Mutating an antibody Fv against the RQC P-site tRNA stabilizing factor

The target is the bacterial RQC P-site tRNA stabilizing factor: MRIDKFLKNSRIIKRRTVAKESCDQGRVIINGKIAKPGDEVEVGDIVEIKFGQGIMKIEVLSVQNNVSRDNSKEVFKVL

The starting Fv, numbered sequentially along each chain, is: VH: EVQLQQSGAELVKPGASVKLSCTASGFTFDEYAYHWVKQRPEQGLEWIGRIDLDIDDIKYDPKFQGKATITADTSSNAAYLQLSSLTSEDTAVYFCAREDDGLDYWGQGTLVTVSS VL: DIVLTQSPASLAVSLGQRATISCRASESVSNSLGNYLHWYQQKPGQPPKLLIYRASNLASGIPTRFSGSGSRTDFTLTINPVEADDVATYYCQQDYSSPVAFGGGTKLEIK

The two are predicted to dock like this:
């Protein structure tokens, strides 16, 4: 799954365009590398997201389309 | 100004189909999800489904599977609800709503009356 | 499917007093990012209007006398003080999981 779609789908970032901008600004790191909006994520990947005054670090638990947006299980784990 | 303009009231016969429109203005159409909500006279709100244009996802309440078809056209900035095989139970006001955090903007509603 | 149960079904409150409306979910509508429960006001002949998003956040243009609280399965909308303009039906709604669901509604009247 593209990182920008994942961030929107998991509701970590509200808009896909904002997720793309965050990647372009170097605020999103996948497995220690700065992400581009089109970079793929997989189950087990470690993602770091820089928000204004904080950093969120997560492990990806699911990348299933449709299910991840509207399921009762979390698609990531905060580390 | 964010606006959702819905098509006009429909009077239709049982067994027919109808296609309702919801035209967006004042924001980027394909960055949002659009929900359709049914309200029978003097009744509560009933979710039909949504189309999420930001992630290319469509979902329906199972009770509307086969009854409702949700589509969108980015060239006209419009979402659509098609209702098939109409019965008197389909007589209702149908709302479209944009999703941001919750359903933050609603159309004015379209009355569909199914009468023989 | 997640069922939302609102109580009471109708409520009569004196002007200037507090109104409290409950929404109970059959399953949790919360995760580590927050609460996926929203509140709407609907006056006769009008579409619903968003009041509160994610349980406790006031929507744009909504007076501060509206507030929301709760998490997981138990949520509350509070109107304090109640004004004449608040006569309406109030709905909770979850978008945690599909299908999206609304509560049955609570009619608020002035006594």
């Amino acid at each position: 799954m593209r990182i920008d779609k994942f961030l929107k789908n998991s509701r970590i970032i509200k808009r896909r365009t904002v997720a793309k901008e965050s990647c372009d600004q170097g605020r999103v790191i996948i497995n220690g590398k700065i992400a581009k909006p089109g970079d793929e994520v997989e189950v087990g990947d470690i993602v770091e997201i820089k928000f204004g005054q904080g950093i969120m670090k997560i492990e990806v638990l699911s990348v299933q389309n449709n299910v991840s947006r509207d399921n009762s299980k979390e698609v990531f784990k905060v580390l | 100004e964010v606006q959702l303009q819905q098509s006009g009231a429909e009077l239709v016969k049982p067994g027919a189909s109808v296609k309702l429109s919801c035209t967006a203005s004042g924001f980027t159409f394909d960055e949002y999800a659009y929900h359709w909500v049914k309200q029978r006279p003097e009744q509560g709100l009933e979710w039909i489904g949504r189309i999420d244009l930001d992630i290319d996802d469509i979902k329906y309440d199972p009770k509307f599977q086969g009854k409702a078809t949700i589509t969108a056209d980015t060239s006209s900035n419009a979402a659509y609800l098609q209702l098939s095989s109409l019965t008197s139970e389909d007589t209702a006001v149908y709302f479209c709503a944009r999703e941001d955090d919750g359903l933050d903007y609603w159309g004015q509603g379209t009355l569909v009356t199914v009468s023989s | 499917d997640i069922v939302l149960t609102q109580s009471p079904a109708s409520l009569a409150v004196s002007l200037g007093q507090r109104a409290t409306i409950s929404c109970r979910a059959s399953e949790s509508v919360s995760n580590s990012l927050g609460n996926y429960l929203h509140w709407y006001q609907q006056k006769p002949g009008q579409p619903p209007k968003l009041l509160i998003y994610r349980a406790s956040n006031l929507a744009s243009g909504i007076p501060t006398r509206f507030s929301g609280s709760g998490s997981r399965t138990d949520f509350t909308l509070t109107i304090n003080p109640v004004e004449a303009d608040d006569v309406a039906t109030y709905y909770c709604q979850q978008d945690y999981s599909s299908p999206v669901a609304f509560g049955g509604g609570t009619k608020l009247e002035i006594k």

Every structure and binding effect described here is a computational prediction, not a measurement.

To begin with a basic question, what does VL S32->D do to affinity for the target? It reduces the predicted affinity. This CDR-L1 serine only grazes target F76 and V78, and with aspartate no reliable binding pose emerges. A charge is probably unwelcome beside those hydrophobic side chains, and the serine stays.

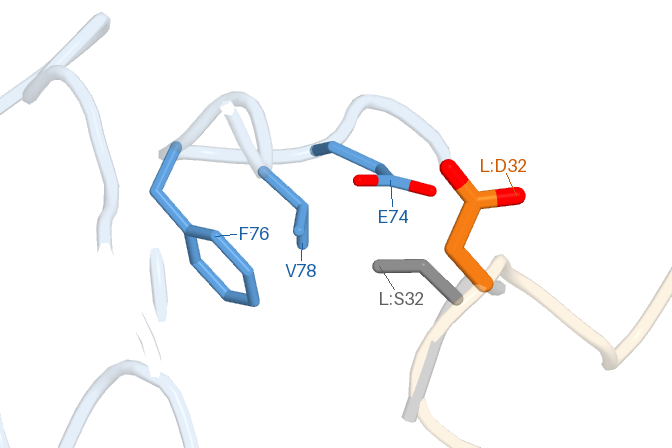
VL S32->D is overlaid on the earlier pose near target E74, F76 and V78, with the old side chain gray, the new one orange and target residues blue. The close-ups each come from a single predicted structure, whose polar contacts are dashed; the text follows the consensus of the predictions, so the two can differ.

Would VH R50->Y/VH I55->L/VL S32->A compromise the hold on the target? Yes, the predicted hold is far weaker. In the starting design, VH R50 lies against the like-charged target R69, and VH I55 rests on target K5, K8 and R69. Removing a repulsion sounds helpful, yet the variant cannot be placed with confidence, and the contacts do not explain why.

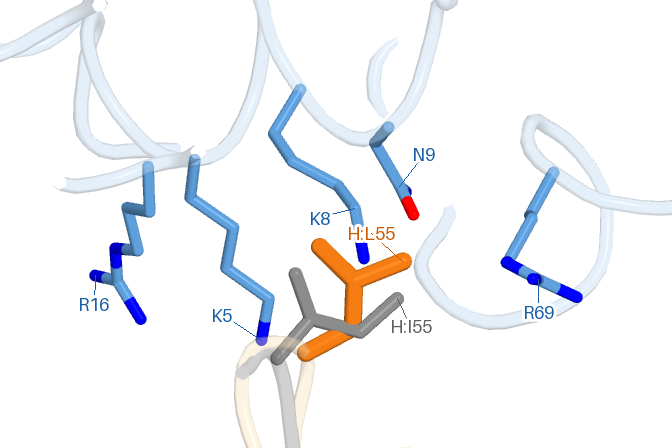
VH I55->L is overlaid on the earlier pose near target K5, K8 and R69.

Is there any binding benefit from VH D54->W? None; it is a large predicted liability. This CDR-H2 aspartate forms a salt bridge with target K8 and hydrogen bonds with target R16. Tryptophan removes the charge and adds bulk, and either could explain why no convincing complex forms.

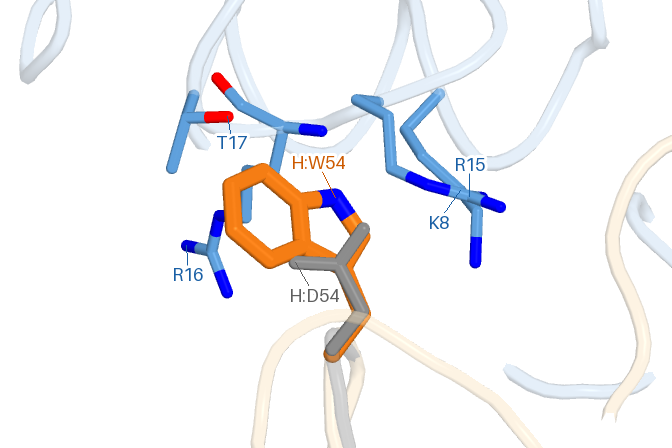
VH D54->W is shown on the earlier pose beside target K8, R15, R16 and T17.

What is the expected outcome of VH D54->E/VL S32->H/VL L33->Y? Probably much diminished binding, with no dependable pose. Glutamate keeps the charge facing target K8 but lengthens its reach, while two rings enter CDR-L1, where VL L33 nestles against target R11, I12, M56 and F76. Crowding is plausible, though no single mutation can be blamed.

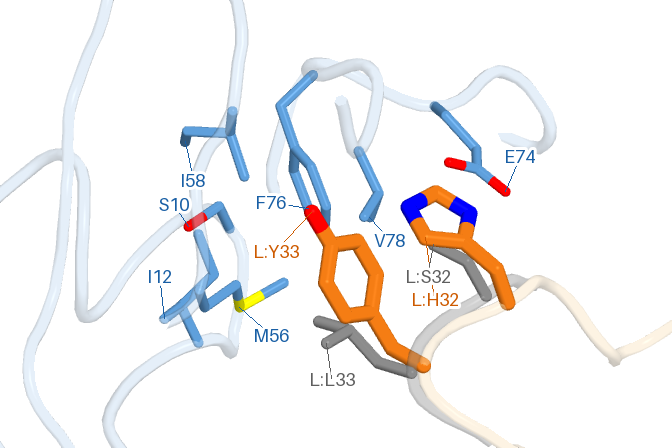
VL S32->H/VL L33->Y is laid onto the earlier pose near target I12, M56, F76 and V78.

Does VH D54->N/VH D57->P/VL Y96->V make this a weaker binder? Yes, a far weaker one in the prediction, and its pose is uncertain. Asparagine cannot keep the salt bridge to target K8, and valine shrinks a CDR-L3 side chain that lies on target N71 and S72. VH D57 has no stable contact here, but proline could reshape its loop. Any of these may contribute.

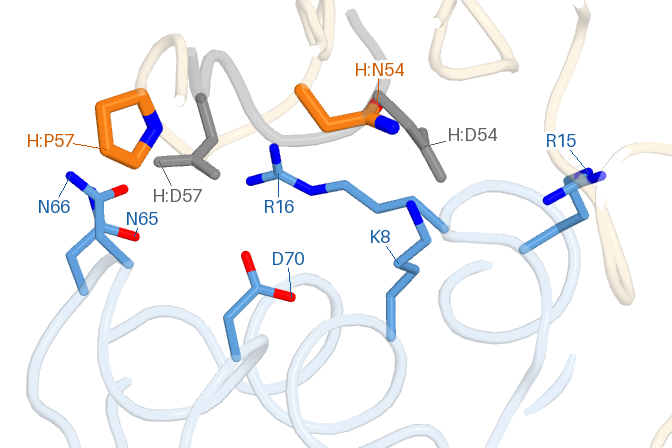
VH D54->N/VH D57->P appears on the earlier pose with target K8, R16, N66 and D70.

What does VH Y32->Q/VL Y36->Q/VL Y96->D do to affinity? It sharply reduces the predicted affinity. The tyrosines lean, respectively, on target R15, on R11, and on N71 and S72. Aromatic rings offer broad surfaces, well suited to arginine, and losing them together may be why the variant finds no clear seat.

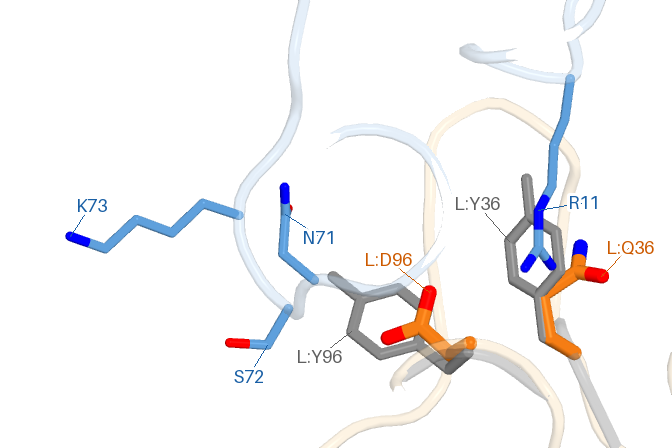
VL Y36->Q/VL Y96->D is overlaid on the earlier pose near target R11, N71, S72 and K73.

Would VH E99->D compromise the hold? Yes, the predicted hold weakens. This CDR-H3 glutamate makes a salt bridge with target R69. Aspartate has the same charge but is one carbon shorter, so it may not reach, although the new pose is too uncertain to confirm that.

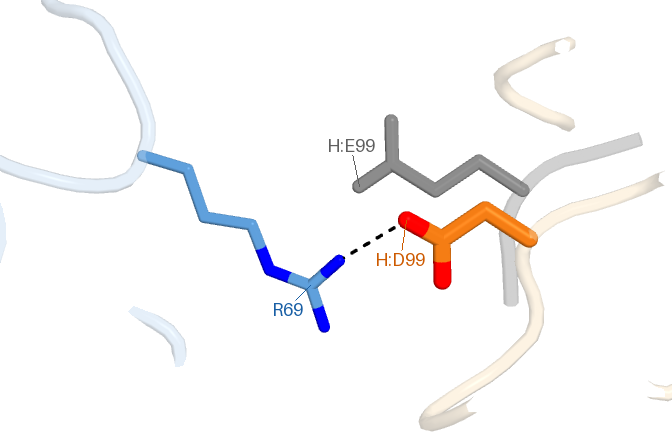
VH E99->D is shown with target R69.

Any benefit from VH I55->Y? None; predicted binding falls steeply. Isoleucine fits against target K5, K8 and R69, whose long side chains offer nonpolar stems. Tyrosine yields no trustworthy pose, perhaps because its ring is too large for that space. The starting design remains the best design so far.

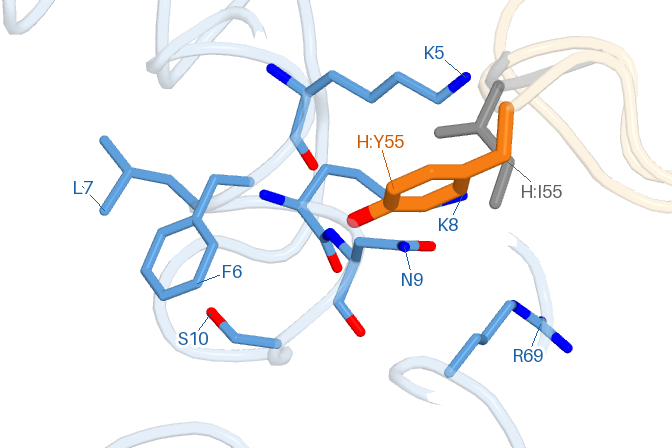
VH I55->Y is laid onto the earlier pose among target K5, K8, N9 and R69.

What should we expect from VH R50->Y/VH I55->L/VL N31->T? Improved binding is predicted, and this becomes the best design so far. VH Y50 keeps contact with target R69 without the opposing positive charge, and VH L55 settles against target K8, N9 and R69. VL T31 touches target N71, where the asparagine had no lasting partner.

Both VH mutations also appear in the second step, which fares far worse with VL S32->A in place of VL N31->T. The accompanying CDR-L1 sequence evidently matters, so relief of the repulsion cannot take the credit alone.

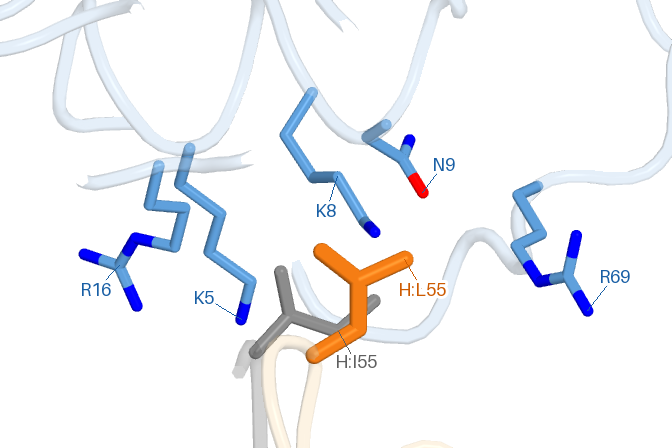
VH I55->L is shown beside target K5, K8, N9 and R69.

Might VH D100->G/VL L33->Q/VL S98->G make a weaker binder? Yes, a much weaker one is predicted, and the mutations are dropped. VH D100 gives up salt bridges to target K14 and R15, VL L33 turns polar against target I12, M56 and F76, and VL S98 loses a side chain near target D70. The glycines may also loosen their loops, but with no reliable pose these causes remain guesses.

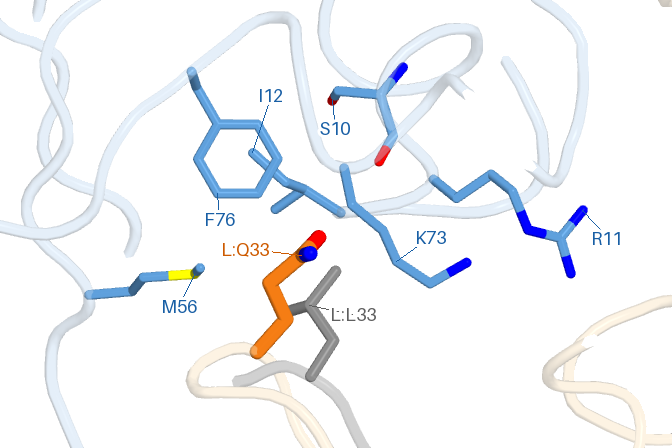
VL L33->Q is shown with target R11, I12, M56 and F76.

What does VH H35->E/VH L53->P/VL S32->A do to affinity? It raises the predicted affinity, and all three mutations carry forward. In CDR-H1, VH H35 only brushes target R69, whereas glutamate forms a salt bridge with it. VL A32 turns a glancing touch on target V78 into nonpolar packing, so a mutation from the unsuccessful second step can belong to an improvement in other company.

Neither residue at VH 53 makes steady contact. The pose shifts, however: VH E31 gains contact with target R15 and hydrogen bonds to the backbone of R16 and T17, while VH D54 loses its bond to the R16 backbone and VH L55 leaves target N9. This step alone cannot divide the credit.

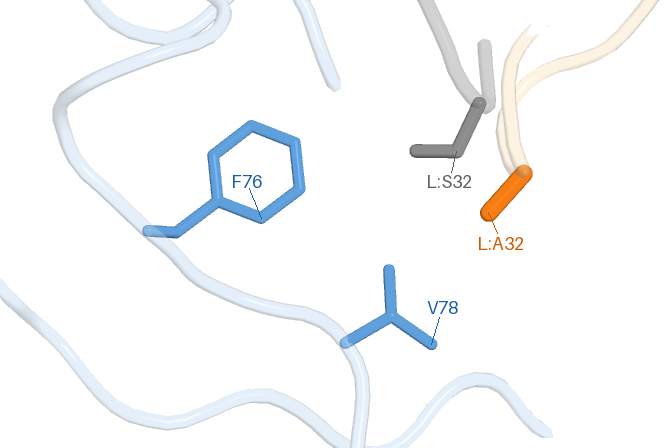
VL S32->A is shown beside target F76 and V78.

Would VH D54->L loosen the hold? Yes, the modelled hold weakens, so aspartate stays. It now forms salt bridges with target K8 and R16, whereas leucine scarcely reaches K8. VH E31 also loses its hydrogen bond to the backbone of target T17. This basic patch seems to need a charged partner.

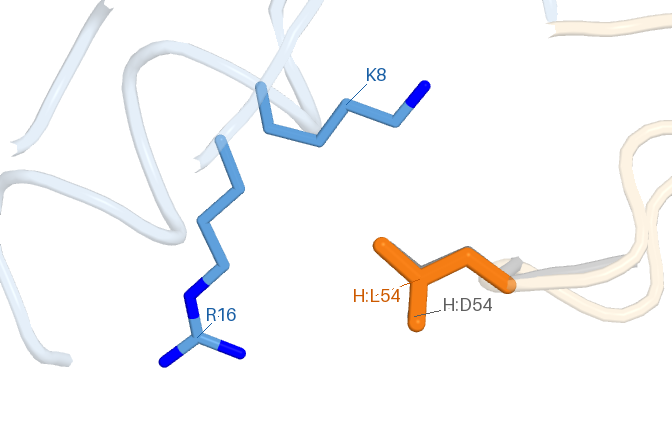
VH D54->L is shown with target K8 and R16.

Is anything gained from VH P53->L? No, restoring leucine is a predicted liability, and proline is kept. Neither has a steady target contact, but with leucine VH E31 loses the contacts it recently gained. A new backbone hydrogen bond from VH E31 to target R15 and salt bridges from VH D52 to target R11 and R69 do not compensate. Proline itself therefore contributes, perhaps by shaping CDR-H2.

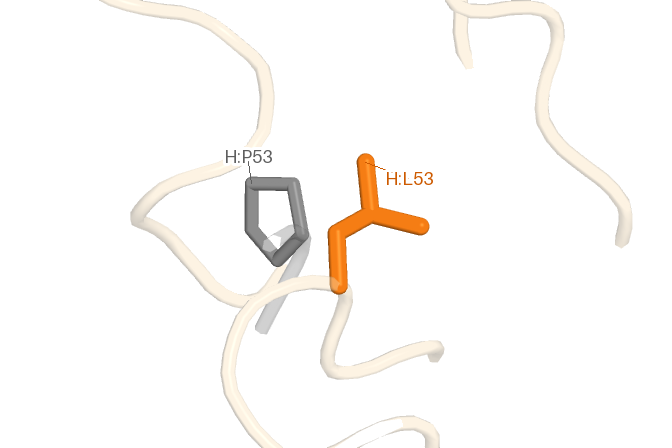
VH P53->L is shown with no target residue close enough to draw.

What is the expected outcome of VH D54->S? Probably diminished binding, so aspartate stays again. Serine offers a hydrogen bond to target K8 in place of the salt bridges to K8 and R16. VH D52 also loses its bridge to K8, and VH E31 its bonds to the target backbone. Polarity alone appears insufficient.

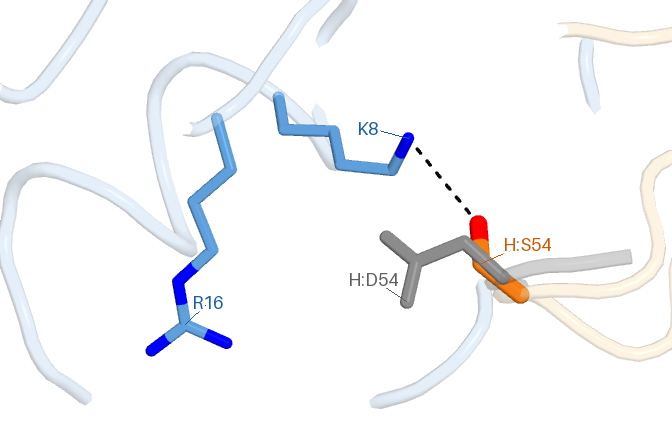
VH D54->S is shown with target K8 and R16.

Can you tell whether VH D100->L makes a weaker binder? Not weaker; it is predicted to be stronger, in fact, and is kept. By this point the aspartate no longer has its earlier salt bridges and makes only a backbone hydrogen bond to target K14. Leucine preserves that bond and lies against target K14 and R15, probably along their nonpolar stems, while VH E31 gains a salt bridge to R15.

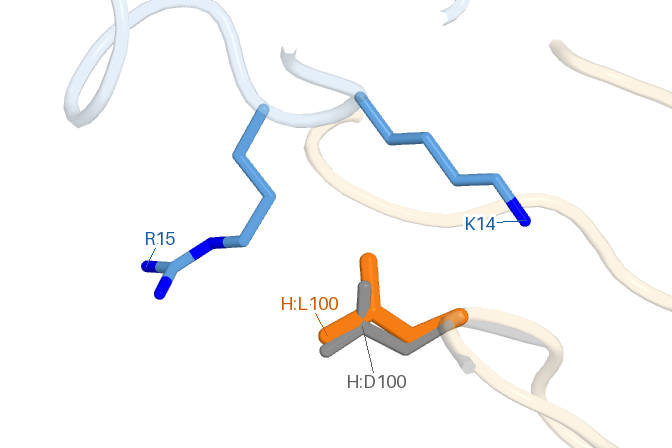
VH D100->L is shown with target K14 and R15.

That step gives the best design overall, with a confidently modelled interface and far better predicted binding than the start. It carries H35->E/R50->Y/L53->P/I55->L/D100->L in VH and N31->T/S32->A in VL: VH: EVQLQQSGAELVKPGASVKLSCTASGFTFDEYAYEWVKQRPEQGLEWIGYIDPDLDDIKYDPKFQGKATITADTSSNAAYLQLSSLTSEDTAVYFCARELDGLDYWGQGTLVTVSS VL: DIVLTQSPASLAVSLGQRATISCRASESVSTALGNYLHWYQQKPGQPPKLLIYRASNLASGIPTRFSGSGSRTDFTLTINPVEADDVATYYCQQDYSSPVAFGGGTKLEIK

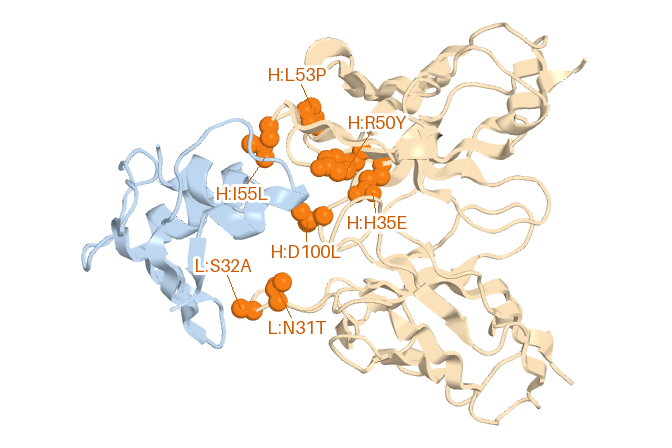
The whole final complex shows the target in pale blue and the binder in pale orange, with side chains that differ from the start as orange spheres.

So what does this target want from a binder? The predictions favor acids that reach its basic residues: VH E31 for target R15, VH E35 for R69, VH E99 for K14 and R69, VH D52 for K8, VH D54 for R16 and VH D57 for R11. They favor uncharged packing alongside, with VH Y32 and L100 on target R15, VH Y50 on R69 and VH L55 on K8, supported by proline at VH 53. In VL, modest nonpolar side chains at 32 and 33 suit the target patch of I12, M56, F76 and V78, while VL T31 and Y96 meet target K73 and VL S98 hydrogen bonds with target D70.

The predictions disfavor replacing VH D54, shortening VH E99, putting a large ring at VH 55, placing an acid at VL 32, or stripping the interface tyrosines together. Where an acid has no salt bridge, however, they suggest that a hydrophobic side chain can serve better, even beside lysine and arginine.